# Reviewing mutations in a minibinder against cytochrome c oxidase assembly factor 1 homolog

The target was cytochrome c oxidase assembly factor 1 homolog from bdelloid rotifers (Bdelloidea), possibly a single domain of it. Its site ran from a largely hydrophobic helical stretch, past a charged helix, to loops mixing leucines with charged side chains.

Target sequence: MAFKFAVIGSSMVLVGYTTYKFMLKPNPKIYTEKPFFDEALLLTRGYKPITEKLVEPIQPLKIDTSNEFNNLTLLGAQIQIPIRGAQRSGIVYCYATRDSLDDEWHVDKLEFKSNNQPNRYLFYDRSLRRVPTPFEQEFLDYKKELEEKKAKESMTSSTTPAPV

Starting binder: SERARVFAQMPQLVQGVNQALEKIHDLEKQLEAARKSGDKEARKQLKKALEKTEMEKQFLEARFAYYGELYQALA

This is the structural model for those sequences.
């Protein structure tokens, strides 16, 4: 949660600055309409330790666009996604990139912090650099085949090679 | 005073950064639409506009950071 202004009567300059910054913050849609927002929620809802702690259904809350953690460039983003379950709330820290303006966004890392605990921990990391074992490679090949079948059966929106 | 003059510039920088963020958002939606329609010329123009707007945003962000440091130093 962004720290709301609590200094009252200290300085008209400070009050004016804080109010102006709060009033001019951008629309949360700059983050929530990005593909990595949906991907982050999907990955979070599929992670049992979080869903068991917060208790389904898991819903996103409004993103505080004045939060200094939140940063968005053309090729990279990091955002705090407040989430609420039936029992508890927490914050997902999402780190996402894309290789170029023509490439799809992807989530690189996800971290989670429950509101009632100080610990923040990594629960998803896309960029593992180990050479897969033969079993892991067979599983990855199976997954790739399944994704290709899914793309052919519905829309081809995610299969674009770079055009020239 | 000099400190007050520095402070007076900072709200305009915040507004500029936020306006650039909104413009980038709109341009990215247009780029996605142009990608789906296969309009290569629109994609080229939109990518140039995105890069220009990102540079403008980064310039304003750097100025804001500099004025913030200057404001503290003039205390």
């Amino acid at each position: 949660m962004a720290f709301k202004f609590a200094v009252i009567g200290s300085s008209m300059v400070l009050v004016g600055y804080t109010t102006y910054k709060f009033m001019l913050k951008p629309n949360p849609k700059i983050y929530t309409e990005k593909p990595f927002f949906d991907e982050a929620l999907l990955l979070t809802r599929g992670y049992k330790p979080i869903t068991e702690k917060l208790v389904e259904p898991i819903q996103p809350l409004k993103i505080d666009t004045s939060n200094e953690f939140n940063n968005l460039t053309l090729l990279g983003a990091q955002i705090q996604i407040p989430i609420r379950g039936a029992q508890r709330s927490g914050i997902v820290y999402c780190y996402a990139t894309r290789d170029s303006l023509d490439d799809e966004w992807h989530v690189d890392k996800l971290e989670f912090k429950s509101n009632n605990q100080p610990n923040r921990y990594l629960f998803y990391d896309r960029s593992l650099r180990r050479v897969p074992t033969p079993f892991e490679q067979e599983f990855l090949d199976y997954k790739k085949e399944l994704e290709e079948k899914k793309a052919k059966e519905s829309m081809t929106s995610s299969t674009t090679p770079a055009p020239v | 005073s000099e400190r007050a003059r520095v402070f007076a510039q900072m709200p305009q920088l915040v507004q500029g950064v936020n306006q650039a963020l909104e413009k980038i958002h709109d341009l990215e939606k247009q780029l996605e639409a142009a990608r789906k329609s296969g309009d290569k010329e629109a994609r080229k123009q939109l990518k140039k506009a995105l890069e220009k707007t990102e540079m403008e945003k980064q310039f304003l962000e750097a100025r804001f950071a500099y004025y913030g440091e200057l404001y503290q130093a003039l205390a």

The 75-residue binder met the target with two helices. All structures and outcomes here were computed predictions, not laboratory measurements.

## Q12L

Q12L, in the binder's first helix, was predicted to be tolerated, with no real gain. Gln12 had only grazed target Tyr20, and leucine found no lasting partner, so the added hydrophobicity probably had nothing to act on. Gln12 stayed.

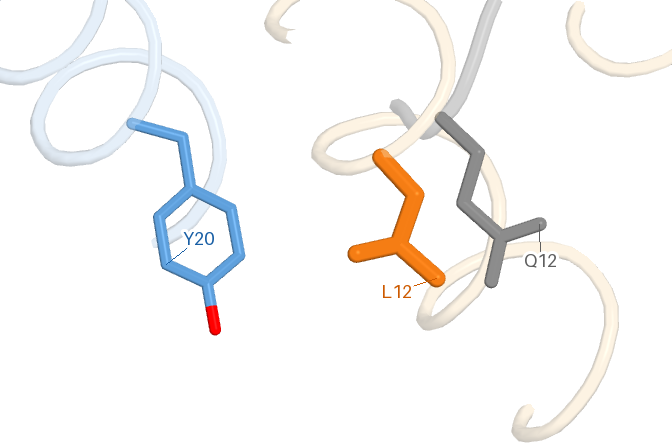
Q12L beside target Tyr20, with the old side chain in gray, the new one in orange and the target in blue. Only one of the repeated predictions is pictured each time, with dashes for its possible hydrogen bonds; the text goes by what most predictions agree on, which may be fewer bonds.

## L50Y

With L50Y in the second helix, the modelled interface deteriorated sharply. Leu50 had rested against target Leu74 and Leu101, whereas the variant could not be placed with confidence. A larger, hydroxyl-bearing ring may not have fitted between those loop leucines. Leu50 was retained.

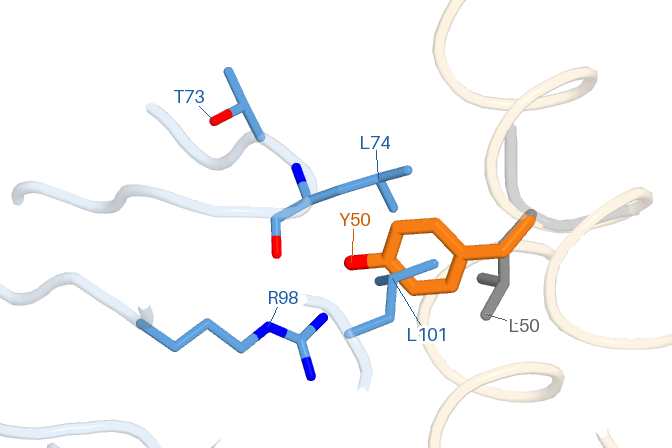
L50Y laid onto the earlier design's pose, with target Thr73, Leu74, Arg98 and Leu101.

## L21Y

The first-helix variant L21Y outperformed the starting design in silico and became the best design so far. Leucine had contacted target Ile30, and tyrosine reached Pro26 as well, plausibly because aromatic rings sit well against proline. Elsewhere, binder Phe7 gained contact with target Gly16 and Tyr20, and binder Met10 with Tyr20, while binder Asn18 lost its hydrogen bond to the target's Leu24 backbone. The benefit may therefore have been partly indirect.

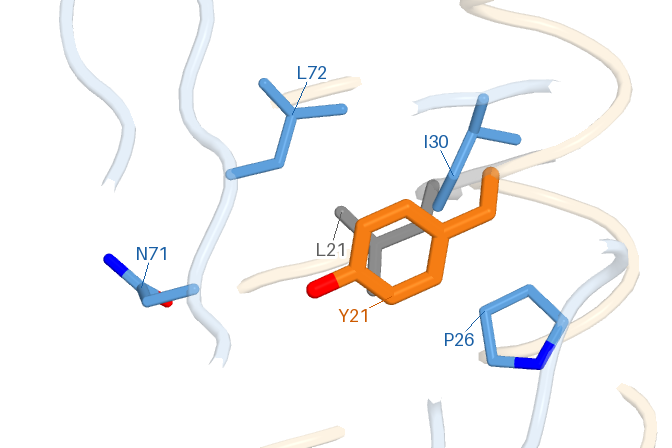
L21Y with target Pro26, Ile30, Asn71 and Leu72.

## N18K

N18K made the modelled interaction much weaker and was discarded. In the Tyr21 design, Asn18 on the first helix had hydrogen-bonded to the target backbone at Met23 and Lys25; lysine kept only the Met23 bond. Binder His25, Glu54 and Lys57 also lost their respective contacts with target Ile30, Thr73 and Leu72. The short amide, both a donor and an acceptor, probably matched this backbone better than a long cation did.

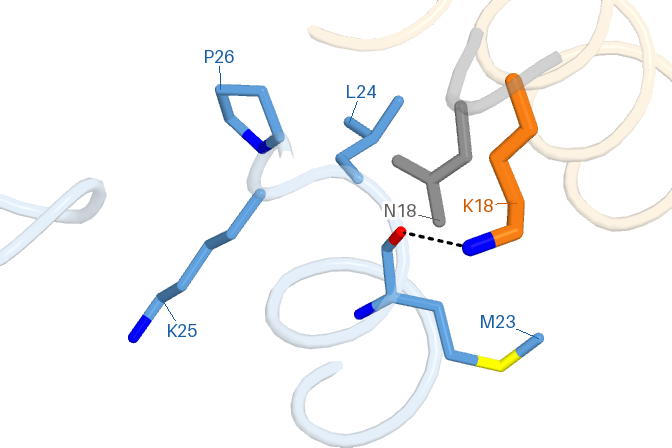
N18K with target Met23, Leu24, Lys25 and Pro26.

## E28D

Shortening a first-helix acid with E28D left the modelled interaction about as strong as before. Glu28 had formed salt bridges with target Lys34 and Arg98, and aspartate kept only the latter. Binder His25 gained a hydrogen bond to Lys34, perhaps compensating, while binder Glu54 lost contact with target Thr73. The variant was not adopted.

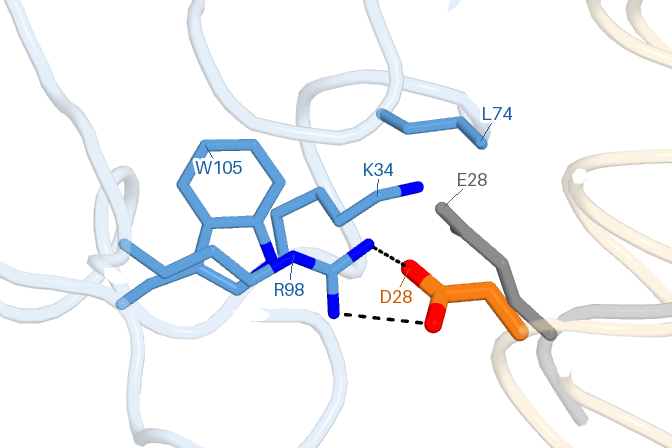
E28D with target Lys34, Leu74, Arg98 and Trp105.

## Q15N, H25N and K47R

Together, Q15N, H25N and K47R underperformed in silico and were dropped. On the first helix, His25 had lain against target Lys29, Ile30 and Glu33, hydrogen-bonding to Glu33. Asparagine bonded to Glu33 and Lys34 but packed only against Ile30. Binder position 15 had no stable contact either way, and Arg47 on the second helix preserved lysine's contacts with target Leu101 and Asp102. Contacts with target Leu72 and Thr73 disappeared too. Losing the histidine ring was a plausible cause, though it was not tested alone.

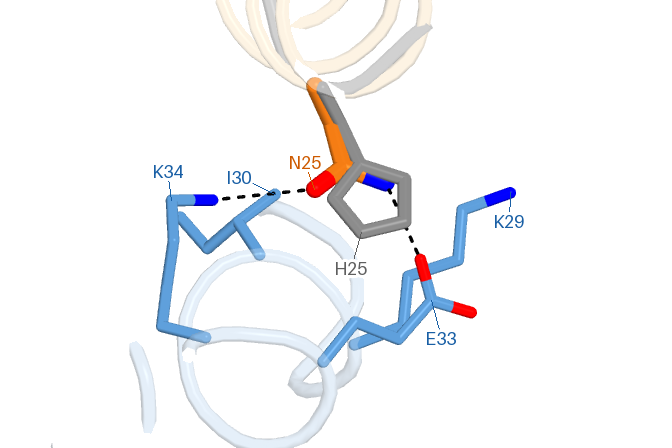
H25N, with the old binder laid onto the new pose, beside target Lys29, Ile30, Glu33 and Lys34.

## F7E, H25R and A75Q

The combination of F7E, H25R and A75Q was predicted to be tolerated, and the best design so far stood. On the first helix, Glu7 only brushed target Gly16 and Tyr20, where phenylalanine had packed, although binder Tyr71 now reached Gly16. Arg25 kept the packing against target Lys29 and Ile30 and formed a salt bridge with Glu33. It also brought positive charge close to Lys29, which lost its bridge to binder Glu22. The binder's terminal residue 75 remained unengaged. Gains and losses may have cancelled.

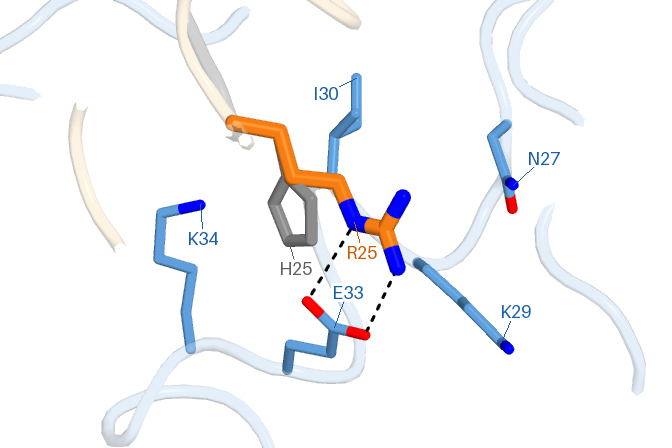
H25R with target Asn27, Lys29, Ile30, Glu33 and Lys34.

## E54R

E54R was predicted to be severely damaging and was rejected. Glu54, on the second helix, had lain against target Thr73 and Leu74, but no reliable arrangement emerged with arginine. Extra bulk or repulsion from nearby target Arg98 could have been responsible.

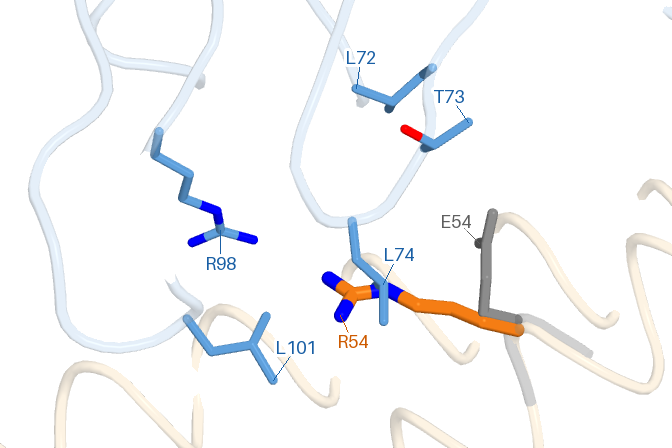
E54R laid onto the earlier design's pose, with target Leu72, Thr73, Leu74, Arg98 and Leu101.

## R43K

R43K made little difference in silico, so Arg43 remained. This second-helix arginine had formed a salt bridge with target Asp102, which lysine scarcely reached. The bridge seemed dispensable, perhaps because binder Lys47 paired with the same aspartate.

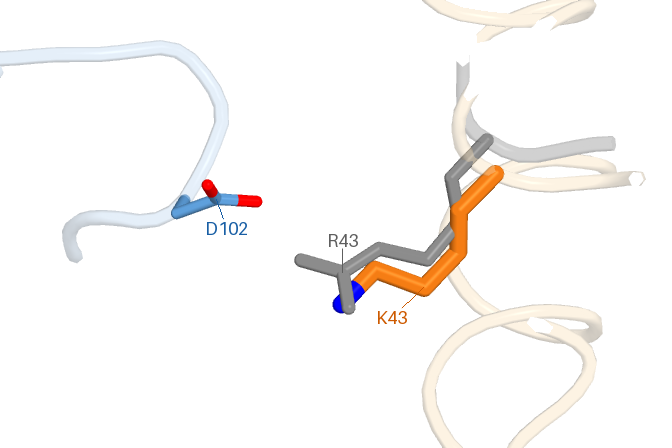
R43K with target Asp102.

## Y21L, E28D and G68F

The modelled interface improved with Y21L, E28D and G68F, and all were carried forward. Gly68, late in the second helix, had merely skimmed target Tyr17, whereas phenylalanine covered Val15, Gly16 and Thr19. The pose shifted: restored Leu21 met target Leu24 and Pro26 instead of tyrosine's Pro26 and Ile30, and binder Asp28 bridged only to Arg98.

Binder Val17, His25 and Glu51 gained contacts with target Tyr20, Lys34 and Leu101, respectively. Binder Phe7 left target Gly16 and Tyr20, and binder Met10 left Tyr17. Since E28D alone had been neutral and Y21L undid an earlier gain, Phe68 was a plausible contributor, its ring using the room over a target glycine, but no variant isolated it.

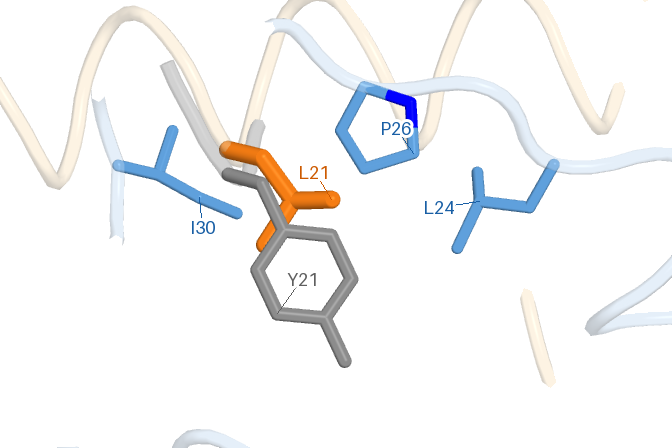
Y21L, with the old binder laid onto the new pose, beside target Leu24, Pro26 and Ile30.

## D28M

Against the new best design so far, D28M weakened the modelled interaction. Methionine traded the salt bridge to target Arg98 for packing against Lys34 and Leu74, and binder Arg35 picked up target Asp102. These contacts apparently could not replace the charge pair, and Asp28 was kept.

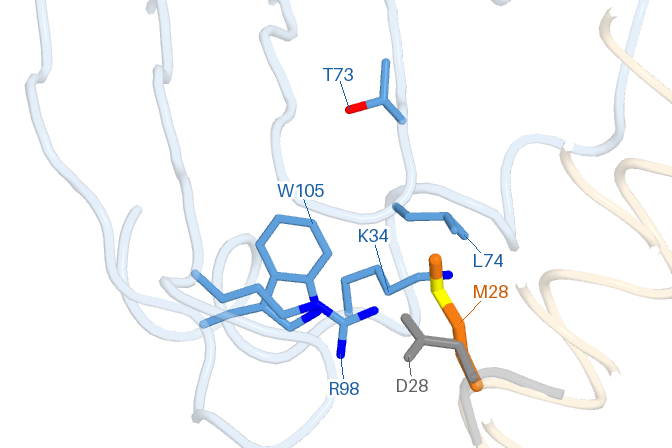
D28M with target Lys34, Thr73, Leu74, Arg98 and Trp105.

## F59I

F59I, in the second helix, was predicted to be neutral and was not kept. Phe59 had made only glancing contact with target Phe5, and isoleucine made none that persisted, so there was probably little to lose.

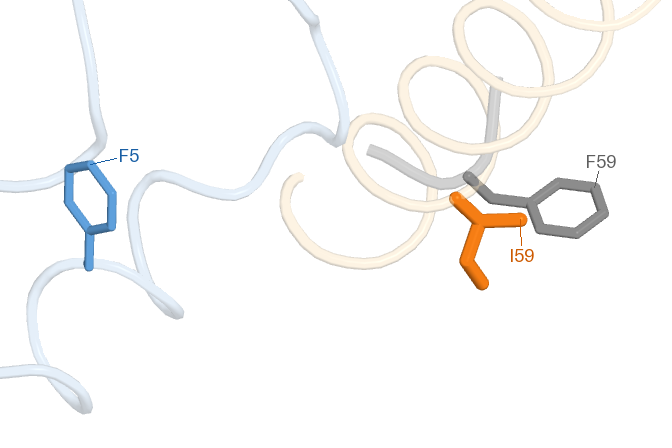
F59I with target Phe5.

## F59M

F59M performed on a par with the best design so far in silico. Flexible methionine also lost the marginal contact with target Phe5, reinforcing the impression of a peripheral position. Phe59 stayed.

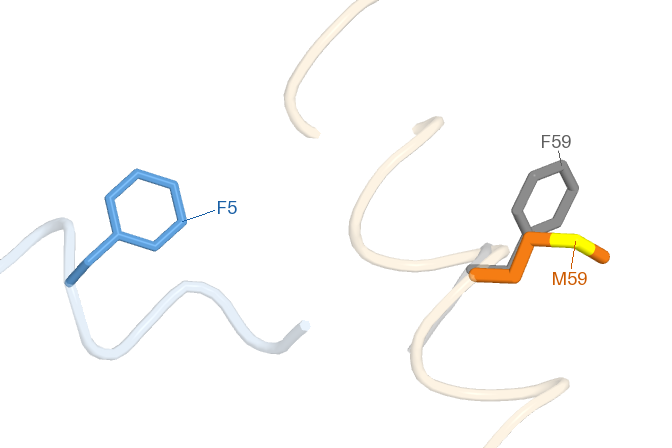
F59M with target Phe5.

## I24M, E51I and F68N

With I24M, E51I and F68N, the modelled interface deteriorated, and the variant was set aside. Binder position 24 remained marginal near target Leu74, and position 51 still met Leu101, but Asn68 lost the ring's contacts with target Val15, Gly16 and Thr19. As the pose moved, binder Val14 and Val17 lost their packing across target Tyr20, Met23 and Leu24. Binder Pro11 gained target Tyr20, and binder Asn18 gained Pro26 and a backbone hydrogen bond to Leu24. The pattern suggested a role for Phe68 without proving it.

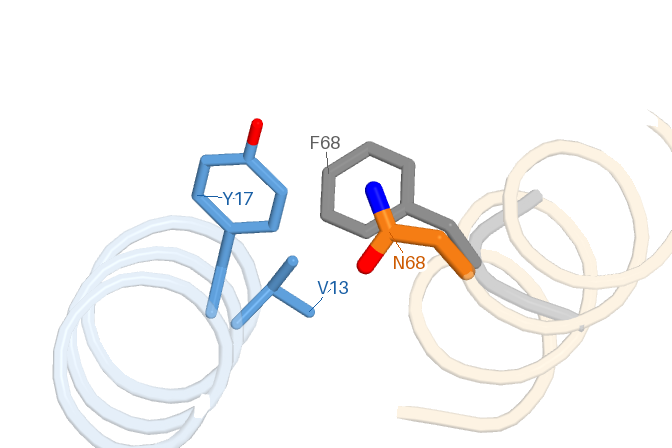
F68N, with the old binder laid onto the new pose, beside target Val13 and Tyr17.

## P11Q

P11Q was predicted to be advantageous and gave a new best design so far. Proline had hardly reached target Met23, whereas glutamine settled against it. Binder Phe7 joined it there, although binder Leu21 lost target Pro26. The longer side chain probably helped, and removing a proline may also have made the first helix more regular.

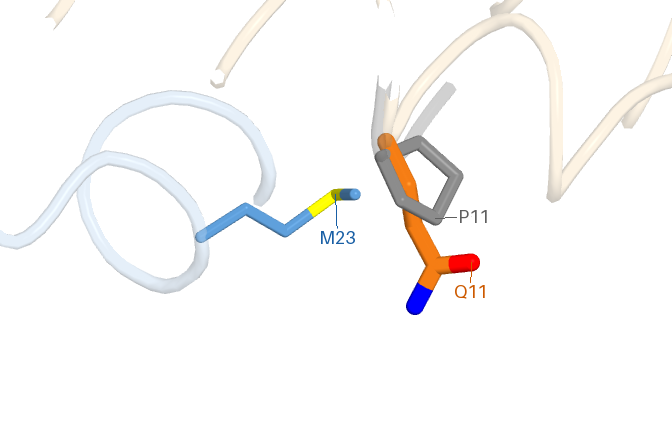
P11Q with target Met23.

## D28K, A62K and F68L

The variant carrying D28K, A62K and F68L underperformed by a wide margin in silico and was discarded. No dependable pose was found. Previously, binder Asp28 had paired with target Arg98, Ala62 had grazed target Met12, and Phe68 had covered target Val15, Gly16 and Thr19. Charge reversal beside Arg98, a lysine near hydrophobic surface and loss of the ring could each have contributed.

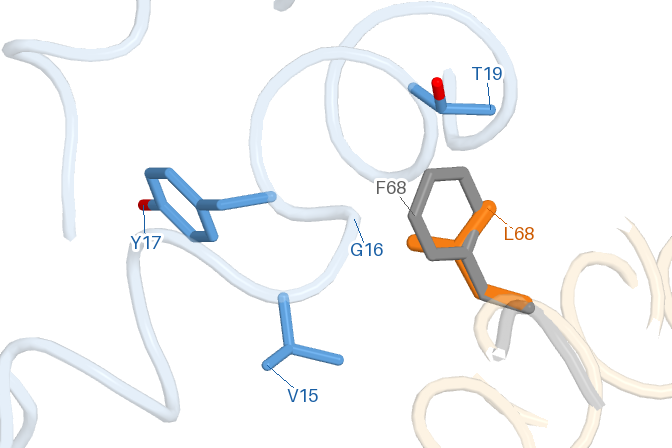
F68L laid onto the earlier design's pose, with target Val15, Gly16, Tyr17 and Thr19.

## The resulting design: P11Q, E28D and G68F

The overall best design carried P11Q, E28D and G68F. It far outperformed the start in silico, with a confidently predicted interface.

Final binder: SERARVFAQMQQLVQGVNQALEKIHDLDKQLEAARKSGDKEARKQLKKALEKTEMEKQFLEARFAYYFELYQALA

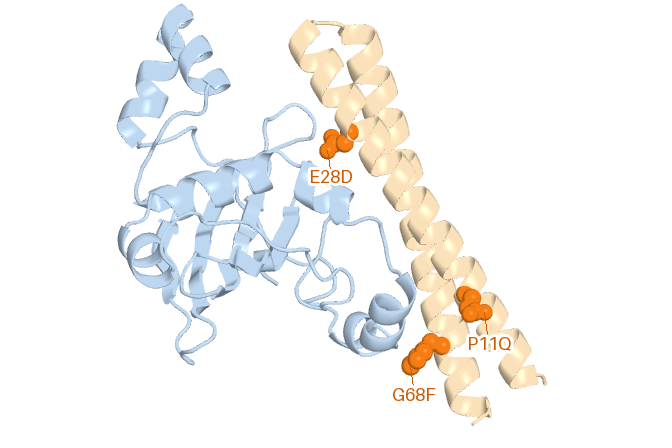
The whole final complex, with the target in pale blue, the binder in pale orange and side chains that differ from the start as orange spheres.

Along the target's hydrophobic stretch, the predictions favored broad, mostly nonpolar coverage. Binder Phe7, Met10, Gln11, Val14 and Phe64 gathered around target Met23, binder Val17 and Leu21 met Leu24, and binder Phe68 covered Val15, Gly16 and Thr19. Support for that last ring came only from combined mutations. In the earlier pose, asparagine was strongly preferred to lysine at binder position 18, and tyrosine was preferred to leucine at 21, though it was never tried alongside Phe68.

At the charged end, the predictions favored histidine or perhaps arginine at binder position 25 against target Ile30 and Glu33, an acid at 28 facing target Arg98, and binder Leu50 and Glu54 beside target Leu74. Binder positions 12, 43 and 59 tolerated the changes tried without benefit. The predictions argued against lysine at 18, tyrosine at 50, arginine at 54, removing the acid at 28 and, less certainly, giving up the aromatic ring at 68.